User: A bacterial DUF433 domain-containing protein presents a split surface: a loop rich in arginines runs beside exposed greasy and aromatic side chains, with a polar, charged tail nearby. How does one small helical protein satisfy all of that at once? Here are the two chains I'm starting from.
Target: MRIQIPATVDLAKYIETSMFGDRPHIRGRRVPVATIVHSACSQQWGVSELAYQFSLSEAEVLAALLYYEEHKGDIEAQEMVYQAELDRMNGLYGKD
Starting binder: YKKLKEWLAMHPSIQPSMQLDVANRIIREKDREKARIAIEVFSEIYEKETDIDIRVFARLAIMNLKRFLNQ

Advisor: It divides the work. Everything here, poses and binding outcomes alike, is computed; nothing has been measured. In the starting model, the binder's helix 4 covers one half: Asp53 pairs with the target's Arg29, while Phe57 packs on the target's Val31, Thr35 and Phe54. Helices 1 and 2 cover the other, where Trp7 lies on the target's Met89, Asn90 and Tyr93, and Asp21 hydrogen-bonds to its Tyr82.

User: Take S17N/D51Q/F57W. Ser17, at the start of helix 2, packs on the target's Pro32; Asp51, in a loop, forms a salt bridge with its Arg30; Phe57 sits in the greasy patch. Is this variant predicted to leave the target bound more firmly than the working design does?

Advisor: No, far less firmly, by prediction, so the working design stays. The model finds no placement it trusts, so there are no new contacts to read. One likely factor is that Gln51 has no charge to offer Arg30, but three mutations arrive together and the blame can't be divided.

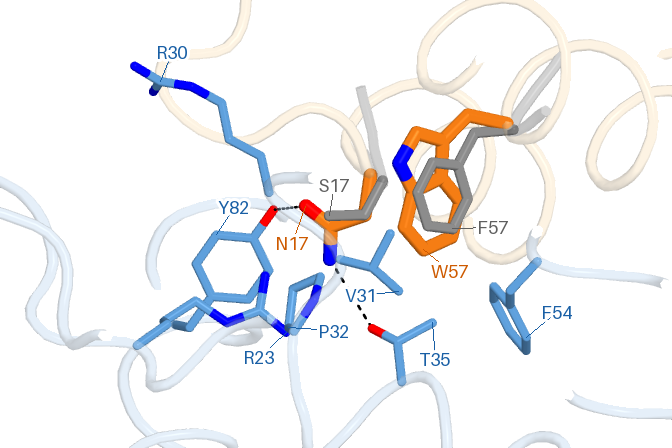
Close-up of F57W and S17N, old side chains gray and new ones orange, near the target's Pro32, Thr35 and Phe54 in blue. These views use one predicted model apiece and draw its polar contacts as dashes; the text counts only contacts that most of the models share.

User: Is the D53P/F57L variant predicted to bind weaker than the working design, or stronger? Asp53 pairs with the target's Arg29 and also hydrogen-bonds to the backbone of Arg30, and Phe57 is as before.

Advisor: Much weaker, most likely, in the predictions; the working design is unchanged. Again no trustworthy pose emerges. Proline can't carry Asp53's negative charge and tends to disrupt a helix, which probably hurts, though leucine's loss of the aromatic ring may contribute too.

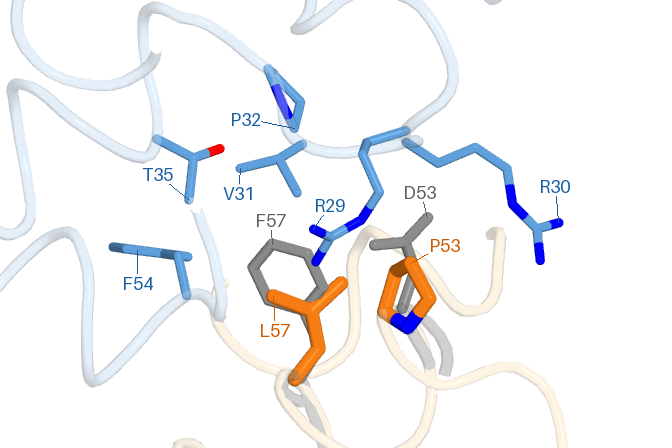
Close-up of F57L and D53P, laid onto the earlier design's pose, with the target's Arg29, Arg30 and Phe54.

User: Say whether F57Y/R67Q raises predicted binding. Tyrosine keeps the ring at 57, and Arg67, further along helix 4, hydrogen-bonds to the target's Gln43.

Advisor: It doesn't; predicted binding drops, and the variant is set aside. Tyr57 gains a hydrogen bond to the backbone of the target's Arg30 and still packs on Val31 and Phe54, but loses Thr35. Gln67 only grazes Gln43, and the binder's Lys3 loses its salt bridge with the target's Asp96. Perhaps a polar hydroxyl suits this greasy patch poorly, but the mutations aren't separated.

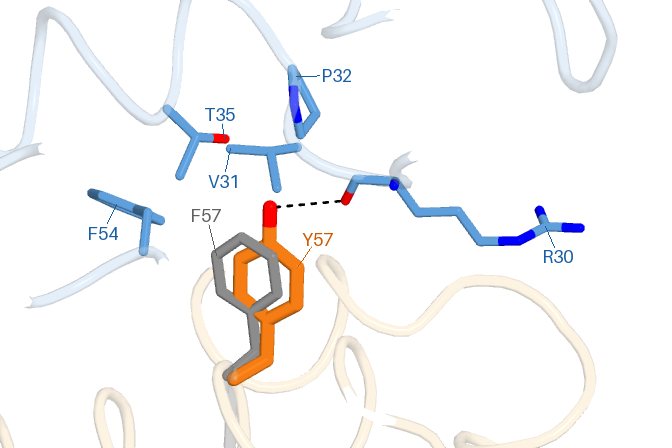
Close-up of F57Y beside the target's Arg30, Val31, Thr35 and Phe54.

User: Would ordering L4F/E6K give me a better binder than I have now, as far as the predictions go? Both positions are in helix 1, and neither Leu4 nor Glu6 holds a steady contact with the target.

Advisor: Yes, a better binder is predicted, and this variant becomes the working design. Phe4 now packs on the target's Gly94, and its backbone hydrogen-bonds to the backbone of Tyr93. Lys6 still makes no lasting contact. The larger aromatic side chain plausibly helps by covering more of the tail, though the pair is only tested together.

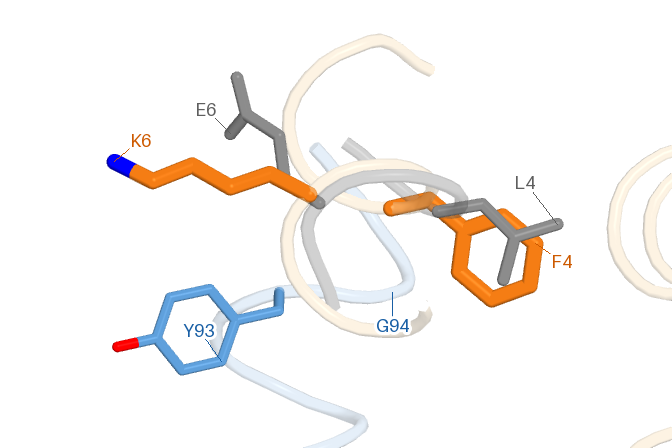
Close-up of L4F and E6K, with the target's Tyr93 and Gly94.

User: Next is Y1H/R55K/R67K. Tyr1, in the opening loop, lies at the edge of the target's Asp96; Arg55 has no steady partner; Arg67 hydrogen-bonds to Gln43. Is the target predicted to be held more firmly?

Advisor: Yes, much more firmly, according to the predictions, and the variant is carried forward. Yet the contacts don't explain it: His1 is still at the edge of Asp96, Lys55 still has no partner, and Lys67 reaches Gln43 only marginally.

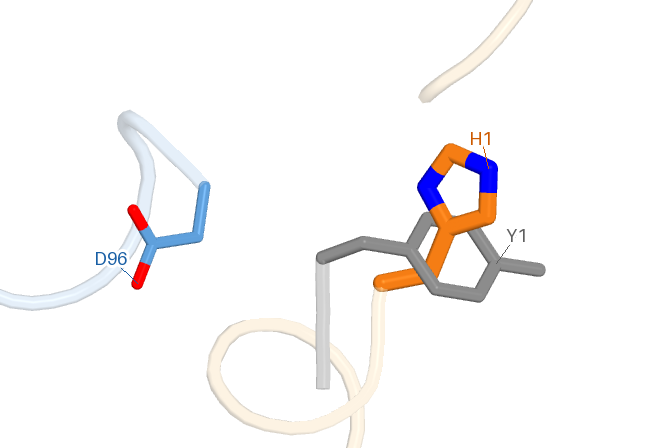
Close-up of Y1H near the target's Asp96.

User: Is D21E/R28G predicted to bind weaker or stronger than this? Asp21, in helix 2, hydrogen-bonds to the target's Tyr82 and packs on Tyr82 and Leu86. Arg28, in the same helix, touches nothing steadily.

Advisor: Weaker, most likely, as modelled; the working design stands. Glu21 keeps its packing on Tyr82 but loses the hydrogen bond and Leu86. The charge is the same, so the longer side chain may simply fit less well. Gly28, which could loosen the helix, shares the suspicion.

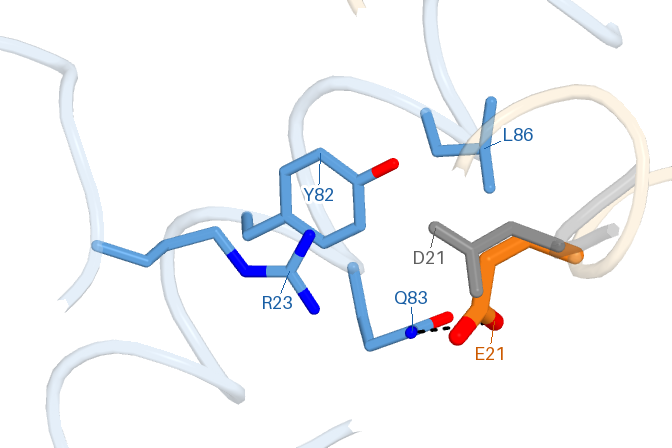
Close-up of D21E, with the target's Tyr82 and Leu86.

User: Say whether E29R/F57Y raises predicted binding. Glu29, in helix 2, lightly touches the target's Asn90, and Phe57 still packs on Val31, Thr35 and Phe54.

Advisor: It doesn't; it lowers predicted binding sharply, and it is dropped. Tyr57 again bonds to Arg30's backbone, this time keeping Thr35 and Phe54 but losing Val31. Arg29 of the binder finds no steady contact, while Trp7 loses the target's Leu86 and Met18 loses Tyr82. The added hydroxyl may again be unwelcome among greasy neighbors, but the charge reversal at 29 clouds the reading.

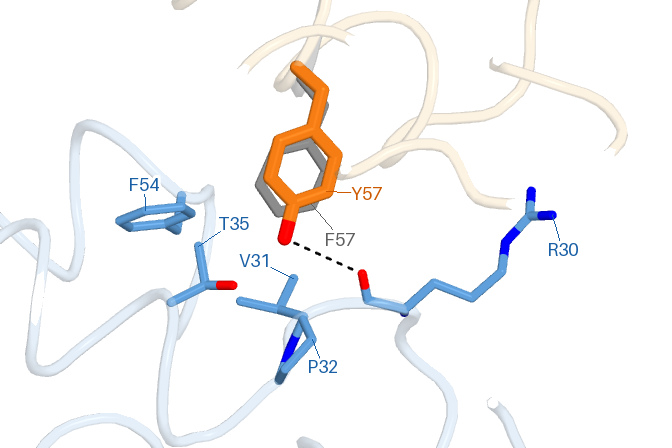
Close-up of F57Y, with the target's Arg30, Val31, Thr35 and Phe54.

User: Would ordering R28K/M63R give me a better binder, by prediction? Arg28 has no steady contact, and Met63, in helix 4, packs on the target's Trp45.

Advisor: No, an equivalent one, by prediction, so the working design is kept. Arg63 still packs on Trp45 and adds a hydrogen bond to the target's Gln43, but the binder's Asn64 gives up its own bond to Gln43. That looks like an exchange of partners rather than a net gain.

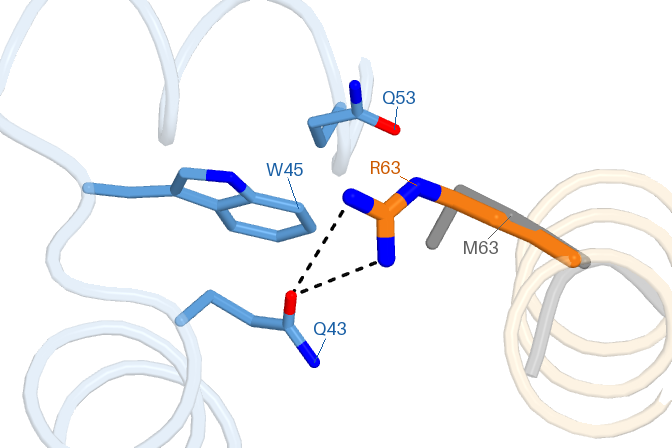
Close-up of M63R, with the target's Gln43, Trp45 and Gln53.

User: I'm curious about K3L/F57Y/R59K. Lys3, in helix 1, now packs on the target's Tyr93; Arg59, in helix 4, hydrogen-bonds to Gln53's side chain and backbone. Does the predicted grip improve?

Advisor: No, it is predicted to be far less firm, and the working design holds. Leu3 packs on Tyr93 and Asp96, and Tyr57 keeps all of Phe57's packing while bonding to Arg30's backbone. But Lys59 scarcely reaches Gln53, and the binder's Asp51 loses its salt bridge with Arg30. Losing those polar links probably matters, with no single mutation isolated.

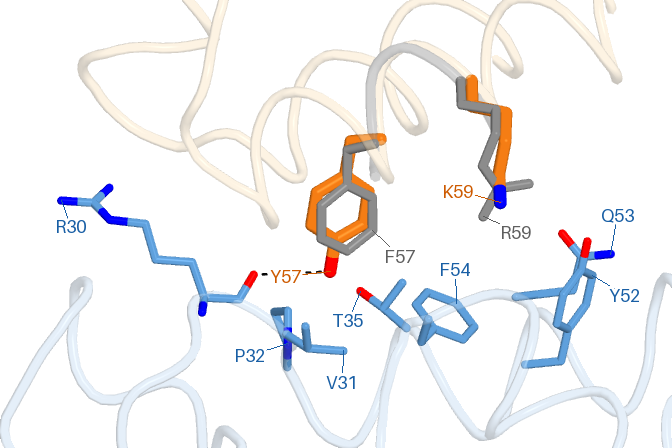
Close-up of F57Y and R59K, with the target's Arg30, Val31, Gln53 and Phe54.

User: Is F4V/V56W predicted to be weaker or stronger? Phe4 packs on the target's Gly94, and Val56, in helix 4, packs on Phe54.

Advisor: Much weaker, most likely, in the predictions, and it goes no further. Val4 shifts to the target's Lys95. Trp56 packs on Ser55 instead of Phe54, and Arg59 loses its bond to Gln53's backbone. Tryptophan may be too bulky for Val56's place, though the loss of Phe4 could also count.

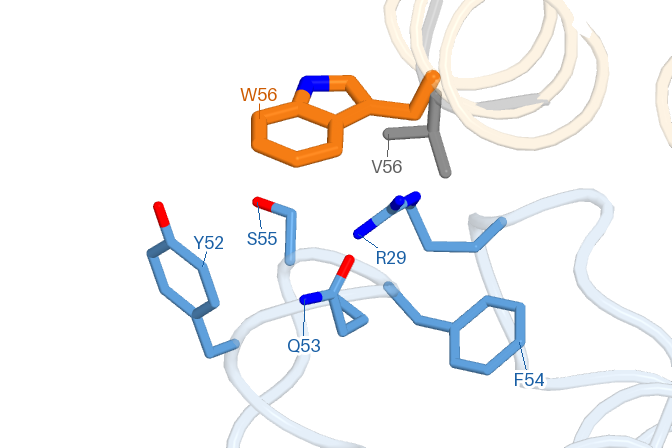
Close-up of V56W, with the target's Gln53, Phe54 and Ser55.

User: Say whether H11L/K34R raises predicted binding. His11, in helix 1, has no steady target contact; Lys34, in helix 3, hydrogen-bonds to Gly94's backbone.

Advisor: It does, by prediction, and this becomes the working design. Arg34 makes the same bond to Gly94's backbone, and Leu11 still touches nothing steadily. Trp7 and Asp21 even lose packing on the target's Leu86, so the contacts leave the gain unexplained.

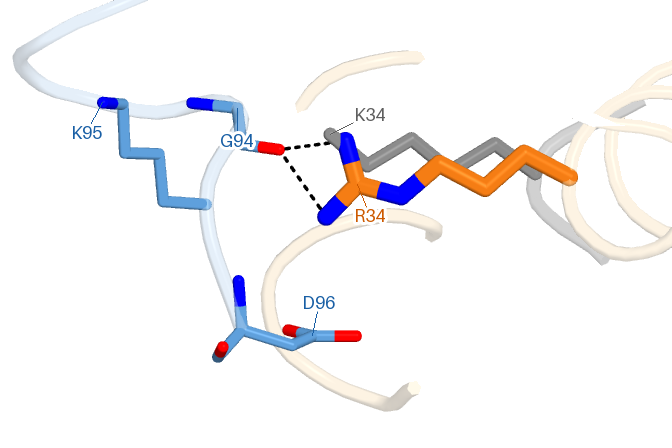
Close-up of K34R, with the target's Gly94, Lys95 and Asp96.

User: Would ordering F4T/M18V give me something better, going by the predictions? Phe4 packs on Gly94 and its backbone bonds to the target's Asp96; Met18, in helix 2, packs on Tyr82 and Met89.

Advisor: No, an equivalent binder is predicted, so nothing changes. Thr4 keeps the backbone bond and adds a side-chain bond to Asp96, while Val18 only skims Tyr82 and Leu86. A polar gain may be offsetting lost greasy contact.

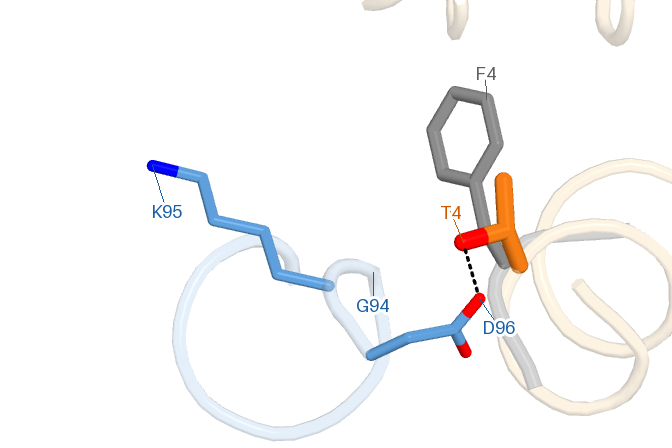
Close-up of F4T, with the target's Gly94, Lys95 and Asp96.

User: Is K3H/W7Q/V56L predicted to hold the target more firmly? Lys3 packs on Tyr93 and its backbone bonds to Asp96. Trp7 packs on Met89, Asn90, Tyr93 and Gly94 and hydrogen-bonds to Asn90. Val56 packs on Phe54.

Advisor: No, less firmly, by prediction; the working design remains. His3 packs on Asp96, and Leu56 keeps Phe54. Gln7 holds only Asn90, through packing and a bond to its backbone. Giving up Trp7's broad aromatic surface is a plausible cost, but it isn't tested alone.

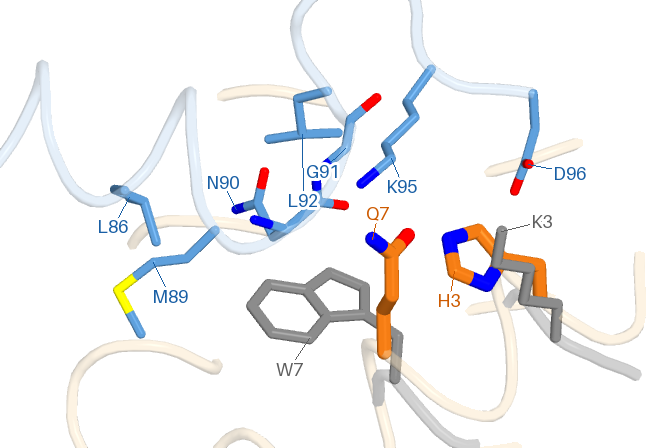
Close-up of W7Q and K3H, with the target's Met89, Asn90 and Asp96.

User: Is K3Y/F4M/K67Q predicted to be weaker or stronger? Lys3 and Phe4 have the contacts already described, and Lys67 lies at the edge of Gln43.

Advisor: Probably neither; the predictions put it roughly level, and it isn't adopted. Tyr3 brushes Tyr93, Met4 lightly meets Tyr93, Gly94 and Asp96, and Gln67 stays marginal to Gln43. The thinner contacts at 3 and 4 would suggest a loss, so they don't account for the tie.

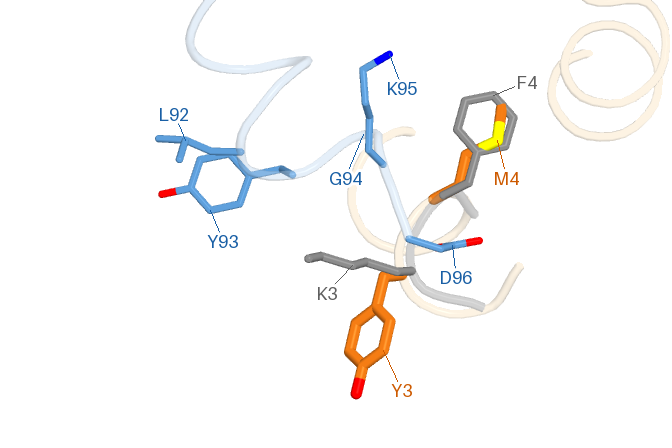
Close-up of K3Y and F4M, with the target's Tyr93, Gly94 and Asp96.

User: Say whether H1Y/K3N/D51E raises predicted binding. His1's backbone bonds to Asp96, Lys3 is as before, and Asp51 has its salt bridge with Arg30.

Advisor: It doesn't; predicted binding is flat, and the working design stays put. Tyr1 keeps the backbone bond and packs on Asp96. Asn3 keeps its backbone bond but loses Tyr93. Glu51 preserves the salt bridge, as its matching negative charge would suggest.

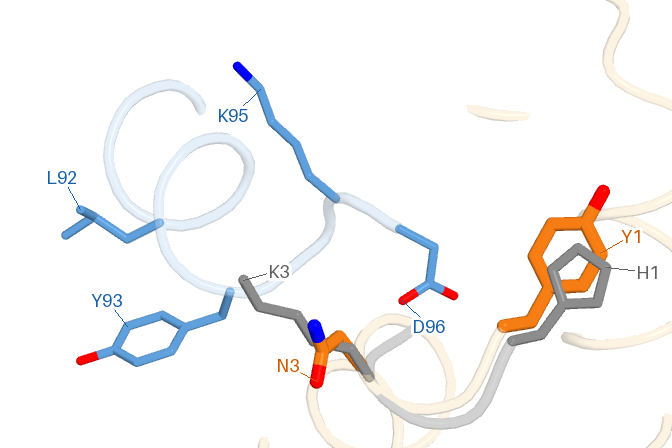
Close-up of K3N and H1Y, with the target's Tyr93, Lys95 and Asp96.

User: Would ordering I14R/D53W give me a better binder, by prediction? Ile14, in helix 1, has no steady contact; Asp53 pairs with Arg29 and bonds to Arg30's backbone.

Advisor: No, a much worse one, the predictions say, and it is rejected. Trp53 packs widely, on Arg29, Arg30, Val31, Ser55 and Leu56, and bonds to Arg29's backbone. Arg14 merely grazes the target's Glu85 and Met89. Extra packing probably can't replace the lost negative charge beside two arginines, though Arg14 may share the fault.

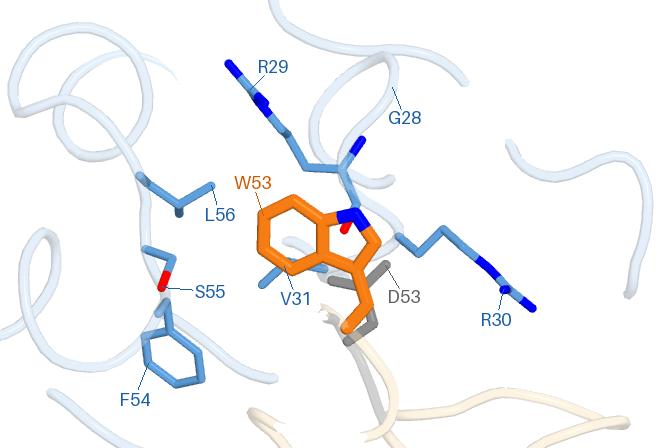
Close-up of D53W, with the target's Arg29, Arg30, Val31 and Ser55.

User: Which design stands at the end, then?

Advisor: The one carrying L4F/E6K, Y1H/R55K/R67K and H11L/K34R, predicted to bind far better than the start.
Final binder: HKKFKKWLAMLPSIQPSMQLDVANRIIREKDRERARIAIEVFSEIYEKETDIDIKVFARLAIMNLKKFLNQ

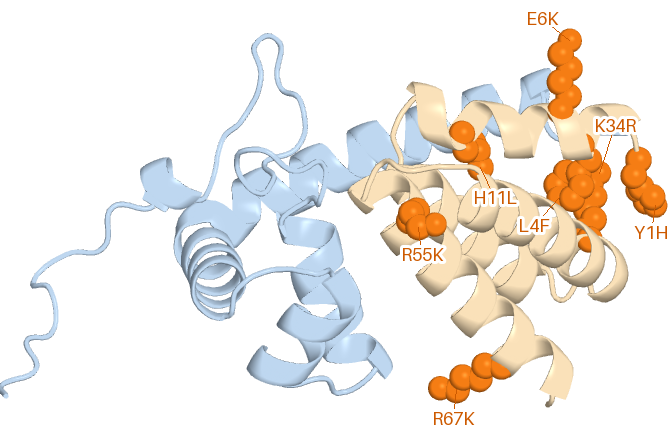
The whole final complex, target pale blue and binder pale orange, with side chains that differ from the start as orange spheres.

User: So what does this target want from a binder?

Advisor: The predictions favor negative charge facing the arginines. Keep Asp53: both replacements, proline and tryptophan, fall far behind, though each has company. At 51, glutamate serves as well as aspartate within a level variant. Keep phenylalanine at 57, against Val31, Thr35 and Phe54; every variant with tryptophan, leucine or tyrosine there is predicted to do worse, always alongside other mutations.

Around that core, they favor a compact greasy residue at 56, a broad aromatic at 7, aspartate at 21 and arginine at 59, each with the doubt that comes from shared tests. Near the tail, positions 3 and 4 look more forgiving: several side chains appear there in variants predicted to tie. Avoid trading charge for bulk beside the arginines, or adding polarity at 57. And stay humble about the residues with little contact: some of the largest predicted gains come with mutations whose contacts don't explain them.